Client: The target is an endonuclease from Candidatus Falkowbacteria: MTERQNLGQRGEMLAKKYLQKNNYKIIATNYRIKRQEIDIIAKYKAKIIFVEVKTRVISVASQEENPLTARQTNNLKLAALSYCHENKISLETVQLDLIIILADTKKNLAELKHYRDIF

The starting nanobody, numbered sequentially along its chain, is: QVQLQESGGGLVQPGGSLTLSCAASGYTGIPFAMGWFRQAPGKENEGVAAIDLIDGSTTYADSVKGRFTISRDNAKDTVYLRMNSLKPEDTAIYYCASGGRNSLSPDDWTYWGQGTQVTVSS

Consultant: All structures and binding changes here come from a computational model, not from measurement.

Client: What do G29S, D52K, I54L and D55S do to the binder?

Consultant: They give a predicted loss, so the starting design stays. In the binder's CDR2, Asp52 and Asp55 both form salt bridges with target Arg10, while Ile54 rests against target Arg10 and Leu14. The candidate has no reliable pose, but removing both acids and putting a lysine near that arginine plausibly explains the loss.

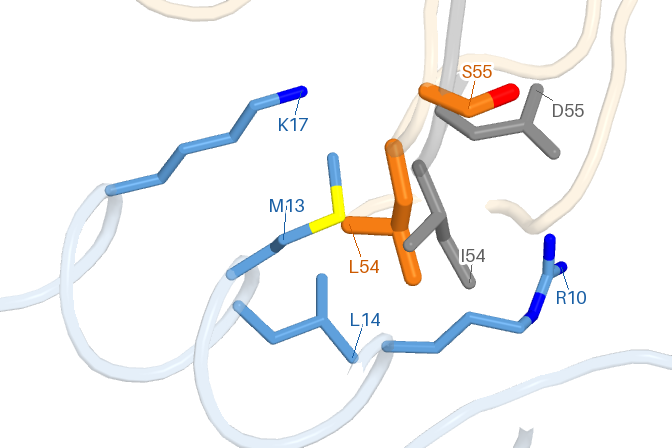
I54L and D55S are overlaid on the earlier pose near target Arg10, Met13, Leu14 and Lys17, with old side chains gray, new ones orange and target residues blue. These views use one predicted model apiece and draw its polar contacts as dashes; only those that persist from model to model count as bonds in the text.

Client: How about G100S, in CDR3?

Consultant: Predicted binding is weaker. Binder Gly100 only grazes target Asn108, and the serine version cannot be placed with confidence. The loop may need glycine's small size or backbone freedom here.

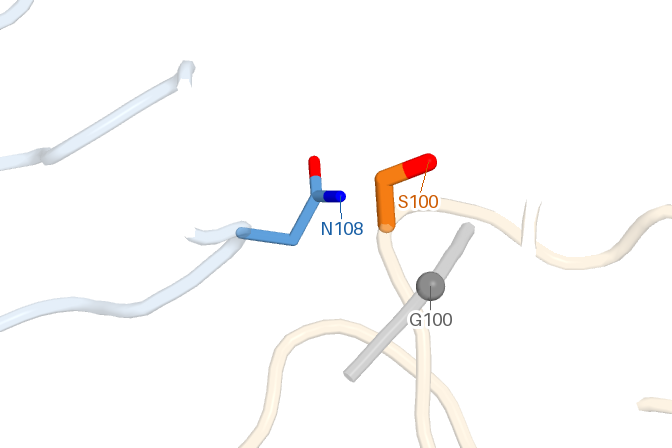
G100S is overlaid on the earlier pose beside target Asn108.

Client: And I30F with G99A?

Consultant: That is a predicted gain, and it becomes the best design so far. In CDR1, Phe30 keeps isoleucine's contact with target Leu14 and its backbone hydrogen bond to target Ala110. Ala99 settles against target Leu109, where glycine only skimmed nearby residues. Binder Thr110 gains a hydrogen bond to the backbone of target Lys107, while binder Ile54 loses one to target Lys17. Added nonpolar surface may help, though neither mutation can be credited alone.

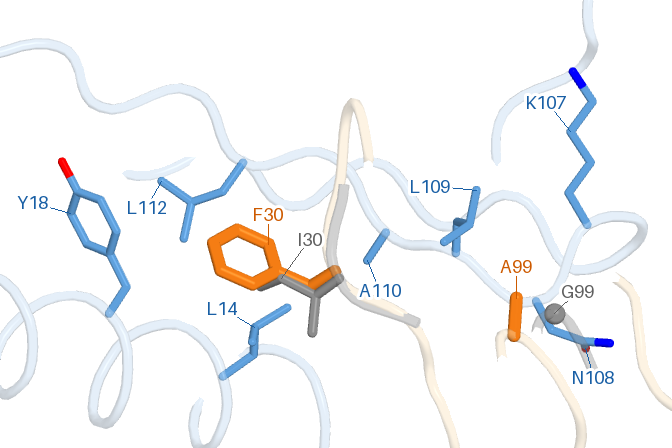
I30F and G99A appear with target Leu14, Asn108, Leu109 and Ala110.

Client: What about T28L, F30W, F32V and Y111F?

Consultant: This candidate is expected to be a much weaker binder, and it yields no dependable pose. Binder Phe32 normally lies across target Asn108, Leu109 and Ala110. Valine may cover too little of that stretch, or tryptophan may crowd position 30, but the effects cannot be separated.

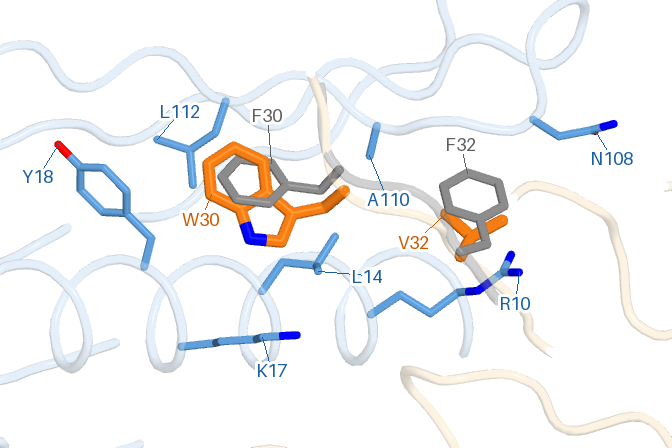
F30W and F32V appear with target Arg10, Leu14, Asn108 and Ala110.

Client: How do T28N, F32Y, A99D and Y111M fare?

Consultant: They are expected to reduce affinity. Tyr32 keeps phenylalanine's contacts and adds a hydrogen bond to the backbone of target Leu109, and binder Asp77 gains a salt bridge with target Lys21. However, Asp99 gives up alanine's close fit against Leu109, and binder Thr110 loses its hydrogen bond. A charge beside that leucine may cost more than the new bonds return.

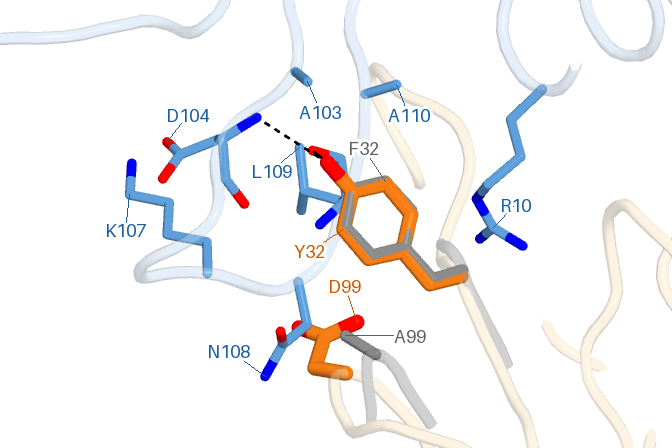
F32Y and A99D appear with target Lys107, Asn108, Leu109 and Ala110.

Client: What does F32L do?

Consultant: It brings a large predicted loss, so Phe32 stays. That residue combines side-chain packing with a backbone hydrogen bond to target Asn108. The leucine candidate has no trustworthy pose, but this arrangement of the interface seems to depend on the broad ring.

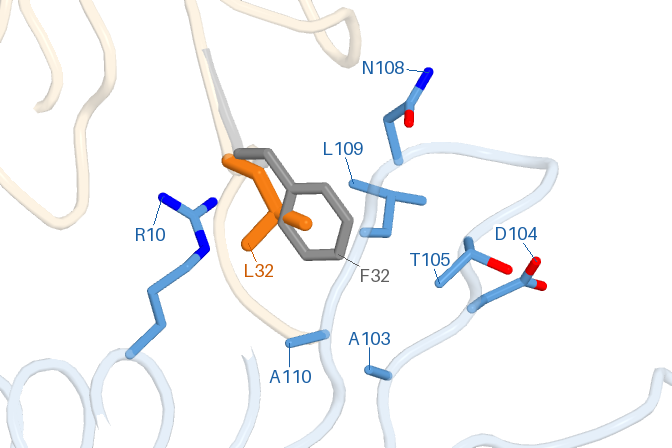
F32L is overlaid on the earlier pose near target Ala103, Asn108, Leu109 and Ala110.

Client: And F30A, I54V, A99P and Y111S?

Consultant: Predicted binding is far weaker. Ala30 retains the backbone bond to target Ala110 but no longer reaches target Leu14. Val54 and Pro99 keep their target neighbors and add Leu14 and Asn108, respectively, while Ser111 makes no lasting contact. Binder Asp55 leaves target Met13, and the Thr110 bond goes too. Losing the ring at position 30 is a likely contributor.

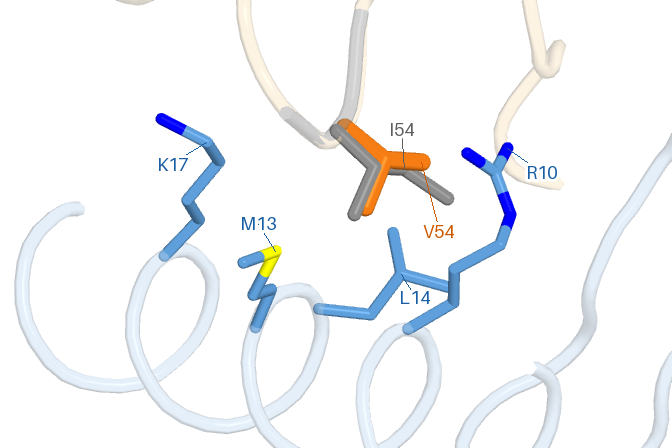
I54V appears with target Arg10, Met13, Leu14 and Lys17.

Client: What happens with G29T?

Consultant: It is expected to enhance affinity, making this the best design so far. Glycine only brushes target Ala110, whereas threonine presses against target Glu111, and the whole binder shifts. Its Gly26 backbone now hydrogen-bonds to target Lys17, and its Tyr27 meets target Lys17 and Tyr18. These gains apparently outweigh losing both CDR2 salt bridges to target Arg10 and the contact between binder Pro31 and target Leu109. Threonine favors an extended backbone, which may suit pairing with the target's strand.

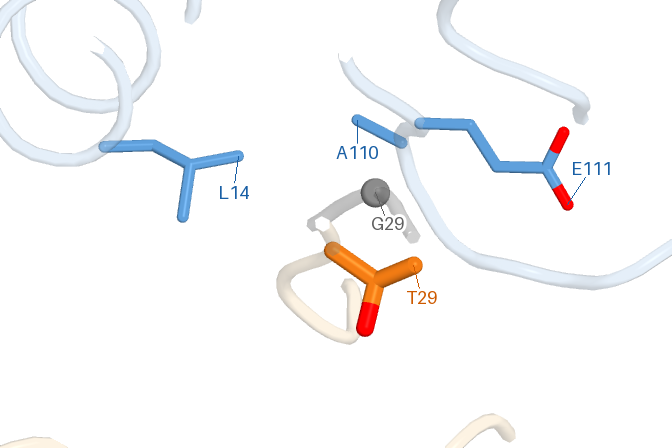
G29T appears with target Leu14, Ala110 and Glu111, with the old binder overlaid on the new pose.

Client: What about F32L, P106R, T110N and Y111L?

Consultant: Predicted binding is stronger, and all four are carried forward. Leu32 still contacts target Ala103, Asn108 and Leu109 and keeps the backbone bond, though it covers less than phenylalanine. None of the three new CDR3 residues contacts the target steadily. Elsewhere, binder Thr29 reaches target Leu109, binder Ala33 meets target Asn108, and the Pro31 backbone bonds to target Arg10, while binder Ile54 leaves target Asn6 and Leu7.

Since F32L alone gives a large predicted loss in the earlier design, its effect seems to depend on context. Either the shifted pose or the accompanying mutations could make the difference.

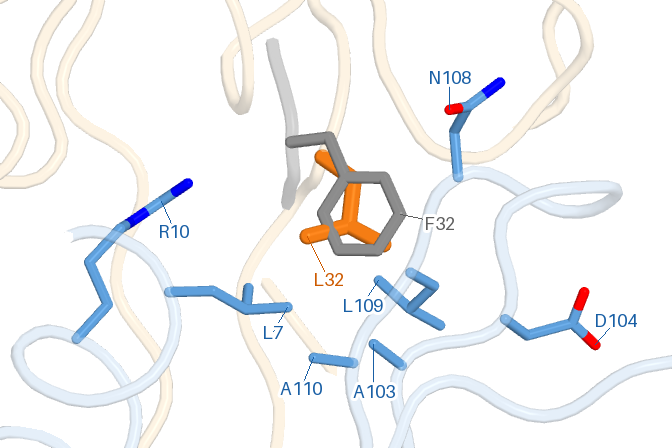
F32L appears with target Arg10, Ala103, Asn108 and Leu109.

Client: How do F30G and A99V compare with that design?

Consultant: They produce a large predicted loss. By now, binder Phe30 nestles between the target's helix, at Leu7, Arg10, Gly11 and Leu14, and its strand residues Ile101 and Ala110. Glycine would leave that pocket empty. With no reliable pose, valine's part is unclear.

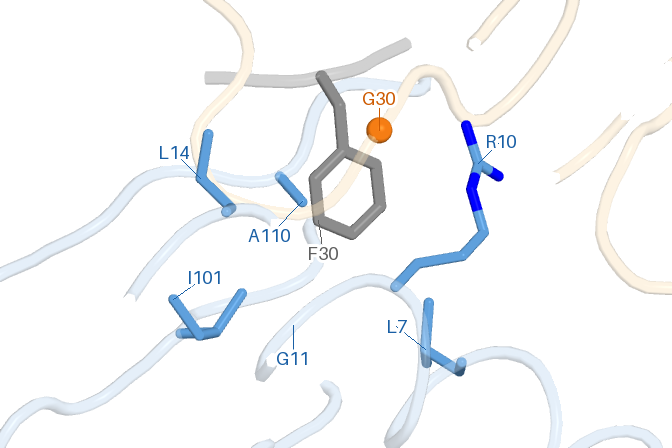
F30G is overlaid on the earlier pose among target Leu7, Arg10, Gly11, Leu14, Ile101 and Ala110.

Client: And T28D, P31V, L53V and R101F?

Consultant: They are expected to reduce affinity sharply, and the candidate's placement is uncertain. Binder Thr28 sits against target Tyr18 and pairs its backbone with target Leu112, while binder Leu53 and Arg101 are peripheral. Adding a charge at 28 or removing proline's rigidity at 31 could unsettle CDR1.

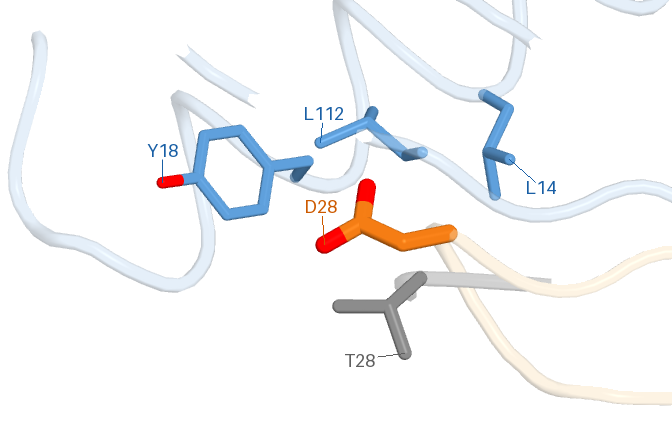
T28D is overlaid on the earlier pose near target Leu14, Tyr18 and Leu112.

Client: What does F30L do?

Consultant: It is expected to make a much weaker binder. Leucine keeps the backbone bond to target Ala110, but its packing shrinks to target Arg10 and Leu14. Binder Leu32 also loses target Ala103 and its bond to target Asn108, and binder Ala33 slips off Asn108. This single mutation suggests that being hydrophobic is not enough: the ring seems to fill the pocket and hold the neighboring loop in place.

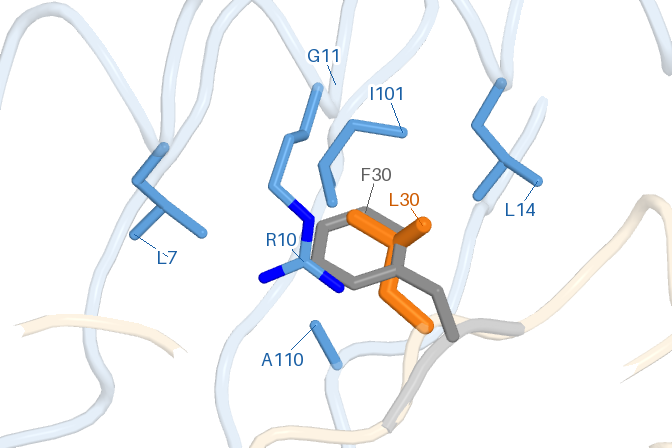
F30L appears with target Leu7, Arg10, Gly11, Leu14, Ile101 and Ala110.

Client: How about Y27K with F30M?

Consultant: Predicted binding is much weaker. Tyr27 lies along target Lys17 and Lys21, whereas Lys27 makes only glancing contacts and may be repelled by them. Met30 retains target Arg10, Leu14 and Ala110 but misses Leu7, Gly11 and Ile101. Both mutations could contribute.

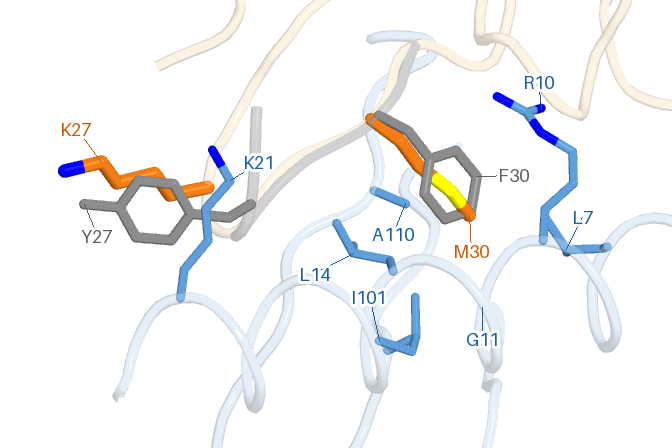
F30M and Y27K appear with target Arg10, Leu14, Lys21, Ile101 and Ala110.

Client: What about T28K, F30P, A33E and N102S?

Consultant: The predicted loss is large, and no convincing pose emerges. Proline at 30 removes both the aromatic ring and the backbone NH available for pairing with target Ala110. Lys28 and Glu33 might also disturb the contacts with target Tyr18 and Asn108.

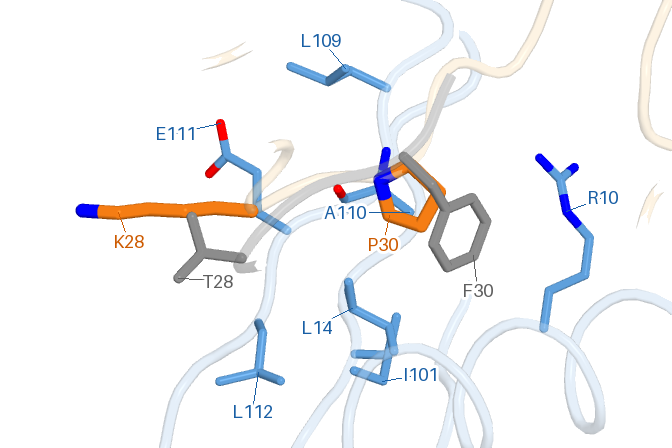
F30P and T28K are overlaid on the earlier pose near target Leu14, Ile101, Ala110 and Leu112.

Client: And G26S with F30W?

Consultant: This pair is expected to reduce affinity greatly. There is no dependable structure to inspect, but tryptophan may be too bulky for phenylalanine's pocket. Binder Gly26 only skims target Leu14 and Lys17, although replacing it could alter the loop's shape.

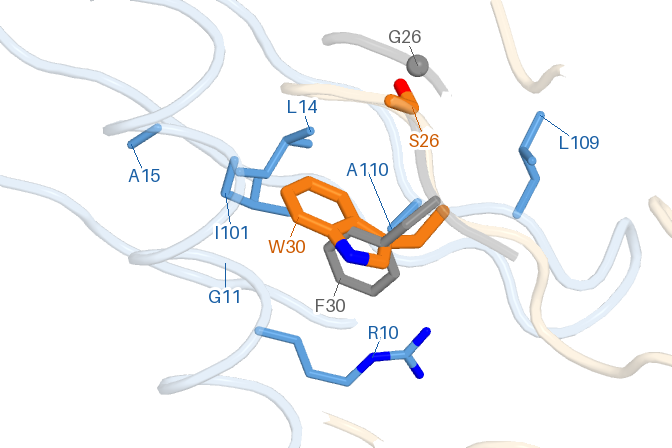
F30W and G26S are overlaid on the earlier pose near target Gly11, Leu14, Ala15 and Ile101.

Client: What happens with P31Q?

Consultant: It gives a large predicted loss and leaves the pose unresolved. Binder Pro31 bonds to target Arg10 through its backbone, which glutamine could also do, so that contact does not explain the result. Proline may hold CDR1 in a useful shape.

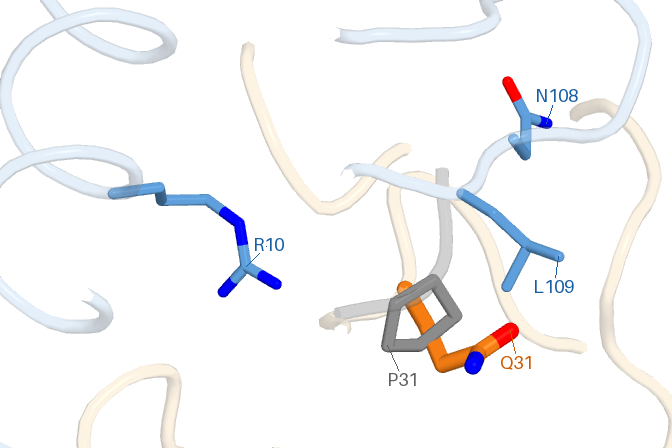
P31Q appears with target Arg10, Asn108 and Leu109.

Client: Which design is best overall?

Consultant: The one carrying G29T, I30F, F32L, G99A, P106R, T110N and Y111L. Its predicted binding is far stronger than the starting design's, and its interface is modelled with confidence. Its sequence is: QVQLQESGGGLVQPGGSLTLSCAASGYTTFPLAMGWFRQAPGKENEGVAAIDLIDGSTTYADSVKGRFTISRDNAKDTVYLRMNSLKPEDTAIYYCASAGRNSLSRDDWNLWGQGTQVTVSS

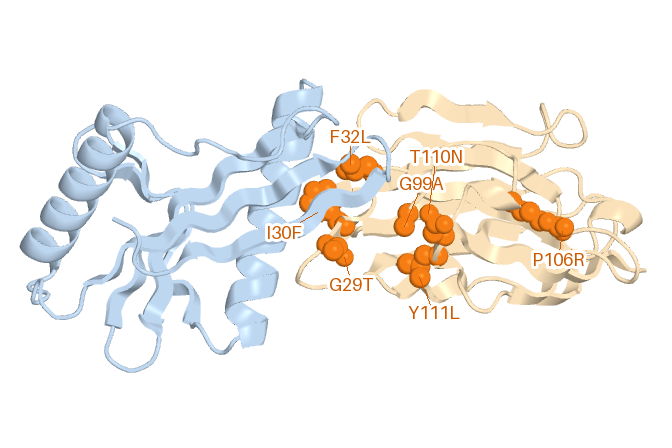
The final complex has the target in pale blue and the binder in pale orange, with side chains that differ from the start as orange spheres.

Client: So what does this target want from a binder?

Consultant: The predictions favor a CDR1 that runs along the target's strand and adjoining loop, with binder positions 28, 30 and 32 making backbone bonds to target Leu112, Ala110 and Asn108. At its center they favor phenylalanine at 30, filling the pocket between helix and strands. Around it belong threonine at 29 against target Leu109 and Glu111, proline at 31, and a sizeable hydrophobic residue at 32, where leucine suits only the later design. Binder Tyr27 and Thr28 cover target Lys17, Tyr18 and Lys21, though neither is tested alone.

Outside CDR1, the predictions favor keeping binder Gly100, whose backbone bonds to target Lys107 and Asn108, with a small alanine beside it at 99. Framework Asp77 pairs with target Arg10 and Lys17, while the original CDR2 salt bridges appear dispensable once the pose shifts.

They argue against smaller or nonaromatic residues at 30 and against replacing Pro31 or Gly100. Less certainly, because these mutations come in groups, they disfavor tryptophan at 30 and charges at 27, 28, 33 or 99.